# Substitutions in an antibody Fv against Naegleria enhancer of rudimentary homolog

The starting design was an antibody Fv modelled on a largely helical surface of enhancer of rudimentary homolog from Naegleria. All structures and binding effects were computed, not measured, and may be mistaken.

Target sequence: MSKGHSILLVQFEKSAQSRTYFDYESVSEMADGVCKLFERSLKKINSSKSKVQYSVADLHDWIDRLTDITCLTFKDAAYIPHDRDWIKKTVYNHLKKTVEKANKSNNNNN

Starting design: VH: EVQLQQSGAELVRPGASVKLSCTASGFTFTSYYMHWVKQRPEQGLEWIGRIYPSTGILEYDPSFQGKATITADTSSNTAYLELSSLTSEDTAVYYCTRGIRYQGPVMEYWGQGTSVTVSS VL: DIQMTQSPASLSASVGETVTITCRASGNIFSYIAWYQQKQGKSPQLLVYNADILADGVPSRFSGSGSGTQYSLKINSLQPEDFGSYYCQHKVIGLSITFGGGTKLEVK

Predicted structure:
């Protein structure tokens, strides 16, 4: 397995049948994947509105409401487990970096 | 054991500001959302907002935007609520709370409350 | 925005009775509801979250139920320490946390 390969283990509901996993080539892709899962869930909850704004606190609320979530990252021939708090911080840092990149790209395109 | 120790009662004049404190012990302060809740007699409970101390992430109820400022000091495990431009409508008991670890924005532990009285 | 209607506003009951308090939302809240108890002169305390999960240390005579827009808190075989006020609470993502108006449970 390549360095940084990540497996996200999720149980969405109380039922064990809602257990699944997602695999990603990097931690950055895993963080983006979590954000996209949240955004799909947000669309279902707020389907009557054309646009819904949300905060990182809302994303954290959604992560906290999942019955279970764990991320395994590949390093030195082993998978290292990371808990919900690590995931919450990782997606926050990912969102910060994505905004920072967009701002730099806009400035450079001037 | 989780403890949330709030600062003492405040008697303040209209137009002034007040800063309330809530000192946490018995848990990892930076890993939980800290909430503030207002309770006036006969009006029940009103959520003011919350902070995630490790990152400073904030969320406010729209009716408290511009009225309330929530901060946290991770070195002292203390959350703060500052109320500005005080009026009689701000006379209430203010609770700090710790959110539940998981399962969404639920207030698991509550401080003893701080009474704020705004009088001329 | 989601409006919460908590009923009844007040309720008289005797020790040993079973009571039910209801919260109705103007839209689906997906079981994202909690219940709090506040005894006279004390801070609120969490009883139930996610509609039906008892908080640690809460007696099993308390139970929550419901789905969609209607949720209930049931107290079986009331004890003297159960009298006080009860509040429901929910959060819709993108909106504020909202409490119900409260139910005052008094001894008959």
């Amino acid at each position: 397995m390549s360095k940084g390969h990540s497996i996200l283990l999720v149980q969405f509901e109380k039922s064990a049948q809602s257990r699944t996993y997602f695999d990603y080539e990097s931690v950055s892709e895993m963080a983006d994947g979590v954000c996209k899962l949240f955004e799909r869930s947000l669309k279902k909850i707020n389907s009557s509105k054309s646009k819904v704004q949300y905060s990182v606190a809302d994303l954290h609320d959604w992560i906290d409401r999942l019955t279970d979530i764990t991320c395994l990252t590949f390093k030195d021939a082993a998978y290292i487990p990371h808990d919900r708090d690590w995931i919450k911080k990782t997606v926050y840092n990912h969102l910060k970096k994505t905004v920072e990149k967009a701002n730099k790209s806009n400035n450079n395109n001037n | 054991e989780v403890q949330l120790q709030q600062s003492g009662a405040e008697l303040v004049r209209p137009g002034a500001s007040v800063k309330l404190s809530c000192t946490a012990s018995g848990f990892t302060f930076t890993s939980y959302y800290m909430h503030w809740v207002k309770q006036r007699p006969e009006q029940g409970l009103e959520w003011i907002g919350r902070i995630y101390p490790s990152t400073g992430i904030l969320e406010y109820d729209p009716s408290f935007q511009g009225k309330a400022t929530i901060t946290a000091d991770t070195s002292s495990n203390t959350a703060y609520l500052e109320l500005s431009s005080l009026t009689s409508e701000d006379t209430a008991v203010y609770y700090c709370t710790r959110g539940i670890r998981y399962q969404g924005p639920v207030m698991e532990y509550w401080g003893q409350g701080t009474s704020v009285t705004v009088s001329s | 925005d989601i409006q919460m209607t908590q009923s009844p506003a007040s309720l008289s009951a005797s020790v040993g009775e079973t009571v039910t308090i209801t919260c109705r939302a103007s839209g689906n809240i997906f079981s994202y509801i909690a219940w709090y108890q506040q005894k006279q002169g004390k801070s609120p305390q969490l009883l139930v979250y996610n509609a039906d999960i008892l908080a640690d240390g809460v007696p099993s005579r308390f139970s929550g139920s419901g789905s969609g827009t209607q949720y209930s808190l049931k107290i079986n075989s009331l004890q003297p320490e159960d009298f006080g006020s009860y509040y429901c609470q929910h959060k819709v993502i993108g909106l504020s946390i909202t409490f119900g108006g409260g139910t005052k449970l008094e001894v008959k």

Residues were numbered sequentially along each chain, not by an antibody scheme. The heavy-chain loops covered target A57, H60 and D61 and reached to R84, D85 and Y92. The light-chain loops met target D58 and R65 and the hydrophobic F38, L42 and I45. Each variant was made from and compared with the template, the best design at that point.

## Heavy-chain Y102R

Substituting Y to R at heavy-chain position 102 left predicted affinity about the same, and the template was kept. Both side chains lay against target R84. Arginine added a hydrogen bond to the target T67 backbone but brought positive charge near R84, effects that may have cancelled. Light-chain I93 also lost contact with target F38.

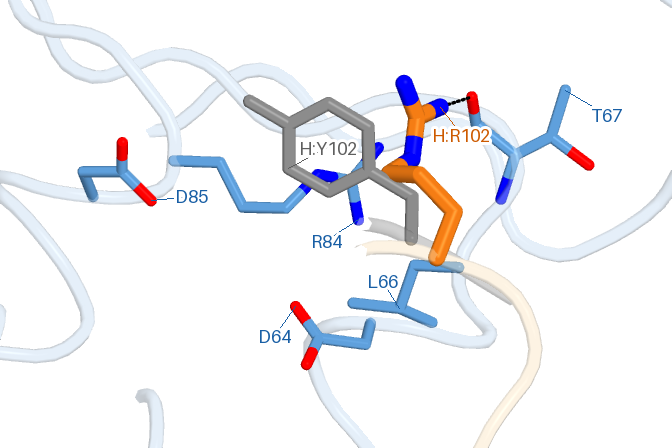
Heavy-chain Y102R, with the old side chain gray, the new one orange and target residues, including T67, R84 and D85, blue. Each close-up shows one of several predicted models, with close polar atoms joined by dashes; the text counts only contacts that most of the models share.

## Heavy-chain Y102K and G104E

Y to K at heavy-chain position 102, with G to E at position 104, was predicted to weaken binding greatly. In the template, Y102 rested on target R84, while G104 only grazed target D61, D64 and R65. The variant could not be placed reliably. Glutamate may have been repelled by the aspartates, but neither substitution was tested alone.

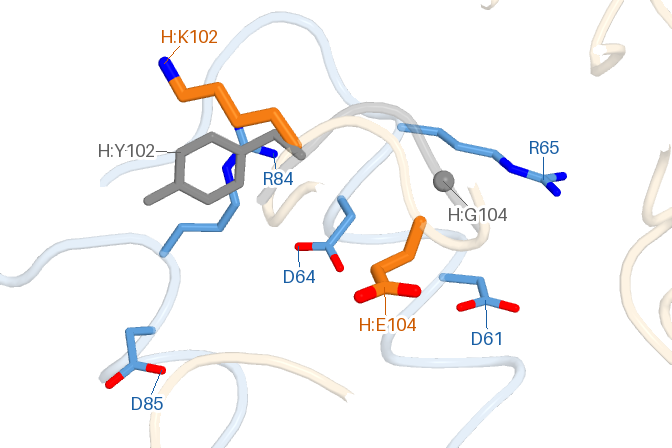
Heavy-chain Y102K and G104E with target D61, D64, R65, R84 and D85.

## Heavy-chain E59L

Predicted affinity decreased sharply with E to L at heavy-chain position 59. This CDR-H2 glutamate sat near the like-charged target D58, so removing its charge might have seemed helpful. However, no dependable binding mode emerged, and the contacts did not explain the loss.

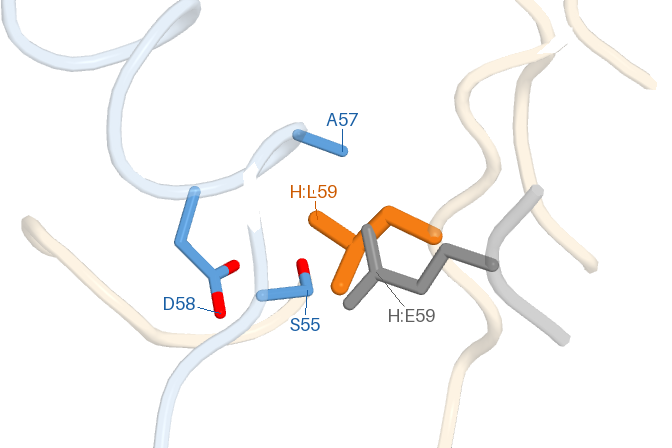
Heavy-chain E59L with target S55, A57 and D58.

## Heavy-chain Y33K

Y to K at heavy-chain position 33 was predicted to weaken binding. The CDR-H1 tyrosine had packed against target A57 and H60 and hydrogen-bonded to H60. The variant's placement was uncertain, but a flexible, charged lysine was probably a poor replacement for the flat ring.

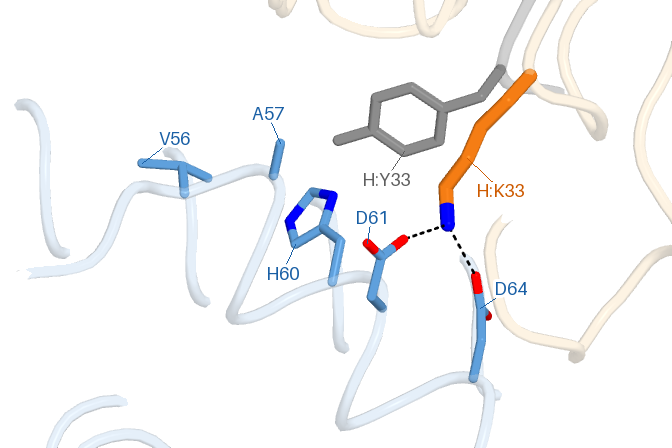
Heavy-chain Y33K with target A57, H60, D61 and D64.

## Heavy-chain R50I

A large decrease in predicted affinity followed R to I at heavy-chain position 50. The CDR-H2 arginine had formed a salt bridge with target D61, which the shorter, uncharged isoleucine could not make. That loss was a likely cause, although the variant gave no trustworthy structure.

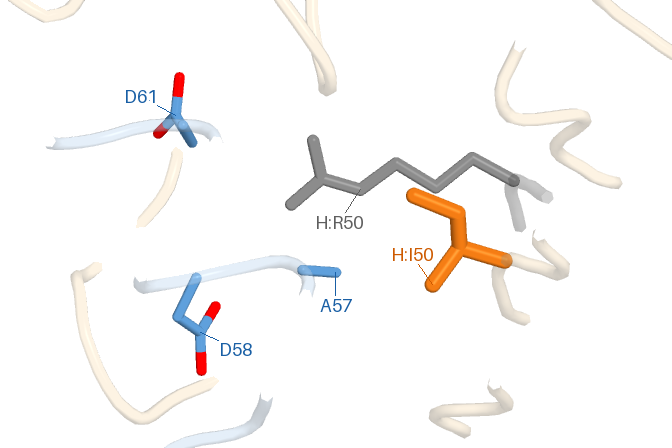
Heavy-chain R50I with target A57, D58 and D61.

## Heavy-chain Y33R

Y to R at heavy-chain position 33 was predicted to weaken binding severely. The complex was too uncertain to show what replaced the tyrosine's contacts with target A57 and H60. As with lysine, a long, positive side chain appeared unsuited to this spot, despite the target aspartates nearby.

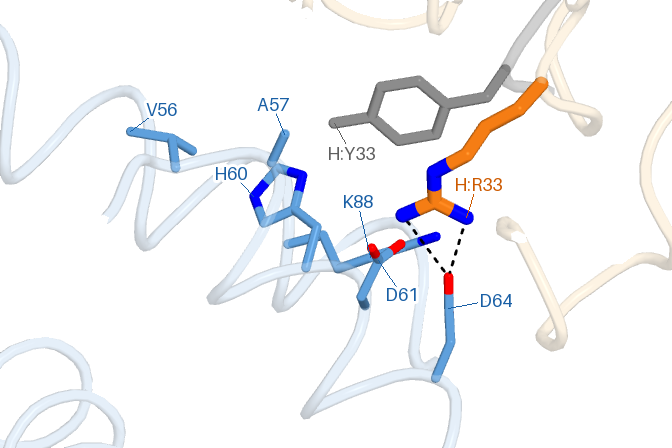
Heavy-chain Y33R with target A57, H60, D61, D64 and K88.

## Heavy-chain G104Q and light-chain G94E

Combining G to Q at heavy-chain position 104 with G to E at light-chain position 94 greatly decreased predicted affinity. Heavy-chain G104 had skimmed the target, and the light-chain G94 backbone had hydrogen-bonded to target D58. No reliable arrangement was found. Crowding at either former glycine, or repulsion between the glutamate and D58, could have been responsible.

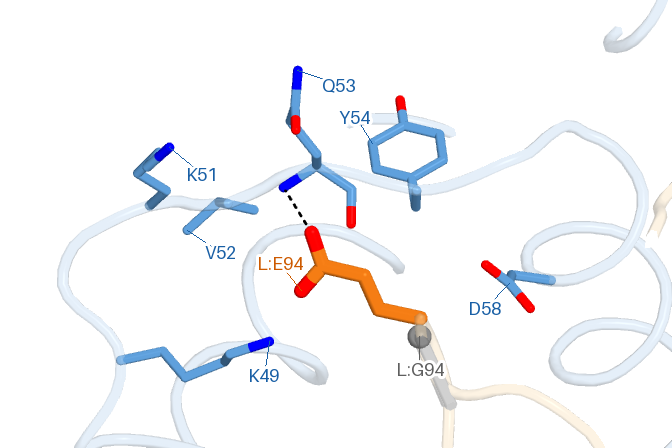
Light-chain G94E with target V52, Q53, Y54 and D58.

## Heavy-chain Y52N and light-chain V92Y

Binding was predicted to weaken with Y to N at heavy-chain position 52 and V to Y at light-chain position 92. Heavy-chain Y52 had leaned on target H60, whereas light-chain V92 had no consistent target contact. The variant's orientation was unresolved, and the effects of removing one ring and adding another could not be separated.

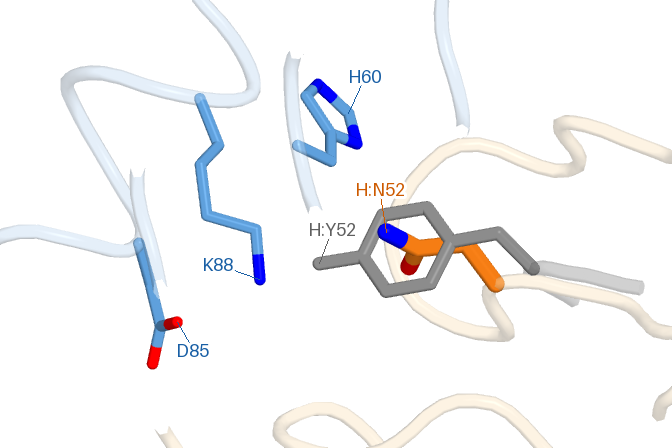
Heavy-chain Y52N with target H60, D85 and K88.

## Heavy-chain I57L

I to L at heavy-chain position 57 was predicted to strengthen binding, and this variant became the template. Like isoleucine, leucine lay against target V56, A57 and Y92. Heavy-chain T55 gained contact with target K89, while heavy-chain Q103 lost its backbone hydrogen bond to target D64. Leucine's different branching may have fitted the hydrophobic patch better, though the contacts offered no clear explanation.

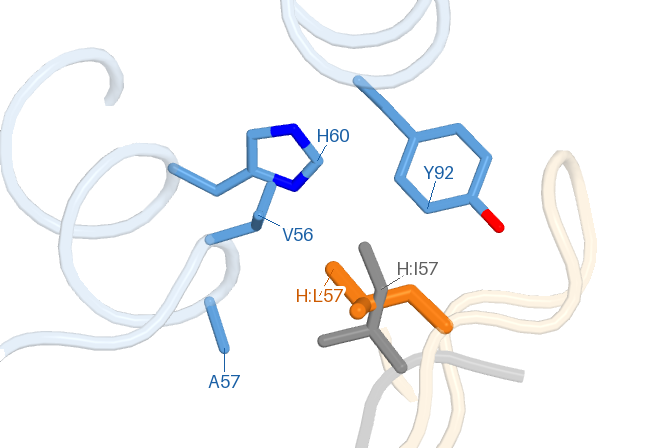
Heavy-chain I57L with target V56, A57, H60 and Y92.

## Heavy-chain P105L and light-chain I93L

Predicted affinity decreased when P to L at heavy-chain position 105 accompanied I to L at light-chain position 93. The leucines kept their predecessors' partners, target D61 for the first and target L42 and D58 for the second. Despite gains elsewhere, heavy-chain Y33 lost its packing against target A57 and H60, and heavy-chain Y52 lost contact with H60. Either substitution may have shifted these rings off the helix.

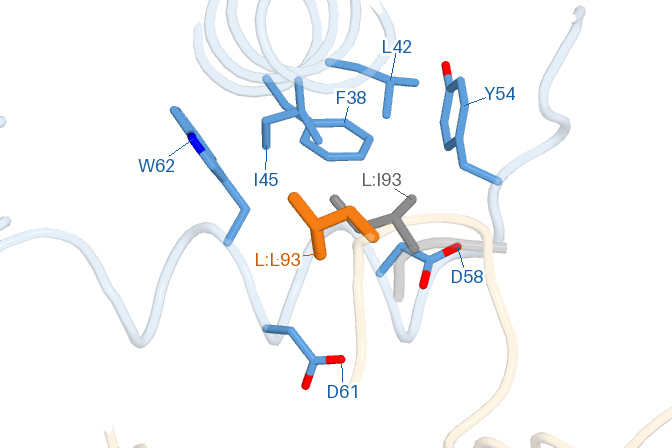
Light-chain I93L with target F38, L42, I45 and D58.

## Light-chain F30L and I93M

F to L at light-chain position 30, with I to M at position 93, made little difference to predicted affinity, and neither was retained. Leucine still touched target I45, and methionine still touched target L42 and D58. Heavy-chain Q103 regained its backbone bond to target D64. This patch seemed to tolerate these hydrophobic replacements as a pair.

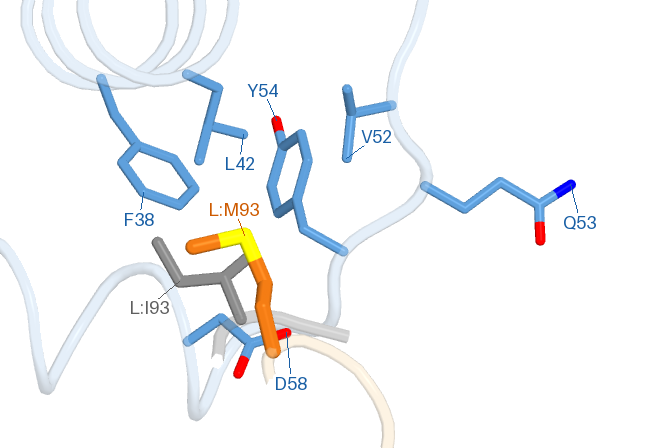
Light-chain I93M with target F38, L42, Y54 and D58.

## Heavy-chain Y33S

With Y to S at heavy-chain position 33, predicted affinity decreased. Serine, apparently too short, kept none of the tyrosine's contacts with target A57 and H60. Heavy-chain Y52 gained a hydrogen bond to target D61 and heavy-chain L57 reached H60, but these evidently did not compensate for the missing ring.

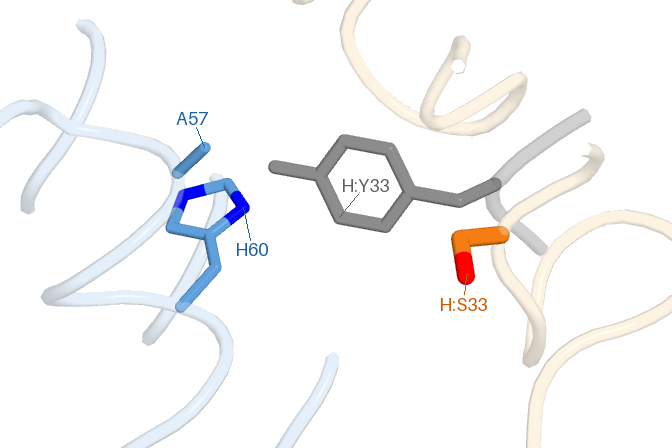
Heavy-chain Y33S with target A57 and H60.

## Heavy-chain Y33W

With Y to W at heavy-chain position 33, predicted affinity increased, and the substitution joined L57 in the template. Tryptophan preserved the packing against target A57 and H60 and the hydrogen bond to H60. Heavy-chain L57 and Y102 gained contacts with target H60 and D64, respectively. A broad aromatic face probably supplied what lysine, arginine and serine had lacked.

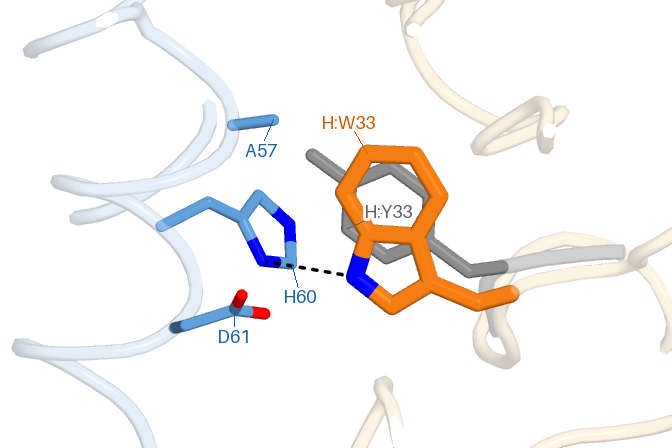
Heavy-chain Y33W with target A57, H60 and D61.

## Heavy-chain Q103E and light-chain F30P

Q to E at heavy-chain position 103, with F to P at light-chain position 30, was predicted to strengthen binding greatly, and both were carried forward. The CDR-H3 glutamine had no persistent target contact in the template, whereas glutamate formed a salt bridge with target R65. Proline gave up the phenylalanine's contact with target I45. Light-chain Y32 gained packing against target D61, and light-chain I93 lost contact with target F38. The salt bridge was a plausible contributor, but neither substitution was isolated.

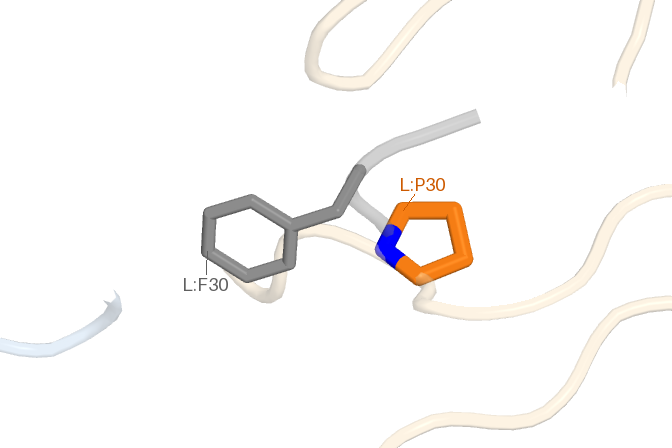
Light-chain F30P, with the old binder laid onto the new pose and no target residue near enough to draw.

## Light-chain Y32L

Y to L at light-chain position 32 was predicted to weaken binding and was not kept. The CDR-L1 tyrosine had lain against target D61 and R65 and hydrogen-bonded to R65. Leucine retained only the packing against R65, suggesting that the ring and its hydroxyl suited this charged surface better.

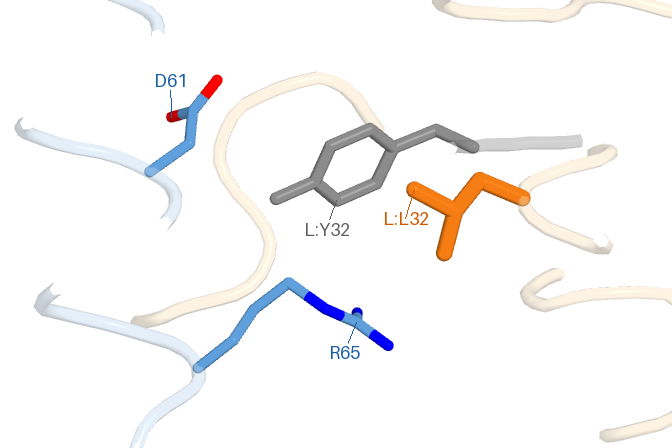
Light-chain Y32L with target D61 and R65.

## Heavy-chain Y33W, I57L and Q103E with light-chain F30P

The best design carried these four substitutions, and its predicted affinity was far higher than that of the starting design.

Final design: VH: EVQLQQSGAELVRPGASVKLSCTASGFTFTSYWMHWVKQRPEQGLEWIGRIYPSTGLLEYDPSFQGKATITADTSSNTAYLELSSLTSEDTAVYYCTRGIRYEGPVMEYWGQGTSVTVSS VL: DIQMTQSPASLSASVGETVTITCRASGNIPSYIAWYQQKQGKSPQLLVYNADILADGVPSRFSGSGSGTQYSLKINSLQPEDFGSYYCQHKVIGLSITFGGGTKLEVK

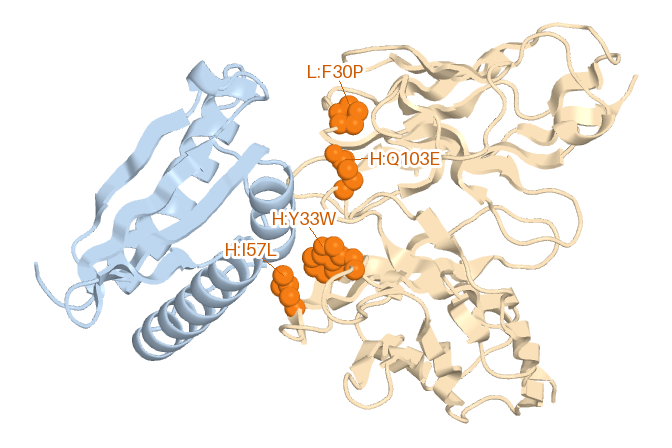
The final complex, with the target pale blue, the binder pale orange and side chains differing from the start as orange spheres.

The final interface was modelled with confidence and centred on the target helix from V56 to R65. Heavy-chain W33 still packed against target A57 and H60, but now hydrogen-bonded to D61.

The predictions favored aromatic rings along this helix, with tryptophan at heavy-chain position 33 and tyrosine at light-chain position 32, and leucine at heavy-chain position 57 against target V56, H60 and Y92. They also favored complementary charges: heavy-chain R50 opposite target D61 and, tested only alongside light-chain P30, heavy-chain E103 opposite target R65. Salt bridges from heavy-chain R101 to target D85 and light-chain K91 to target D58 were present but never varied. Light-chain position 93 met target L42 with each hydrophobic side chain tried.

The predictions argued against small or positive residues at heavy-chain position 33 and against aliphatic replacements for heavy-chain R50, heavy-chain E59 or light-chain Y32. On evidence from paired substitutions alone, they also suggested caution in enlarging heavy-chain G104 or light-chain G94 and in replacing heavy-chain Y52 or P105.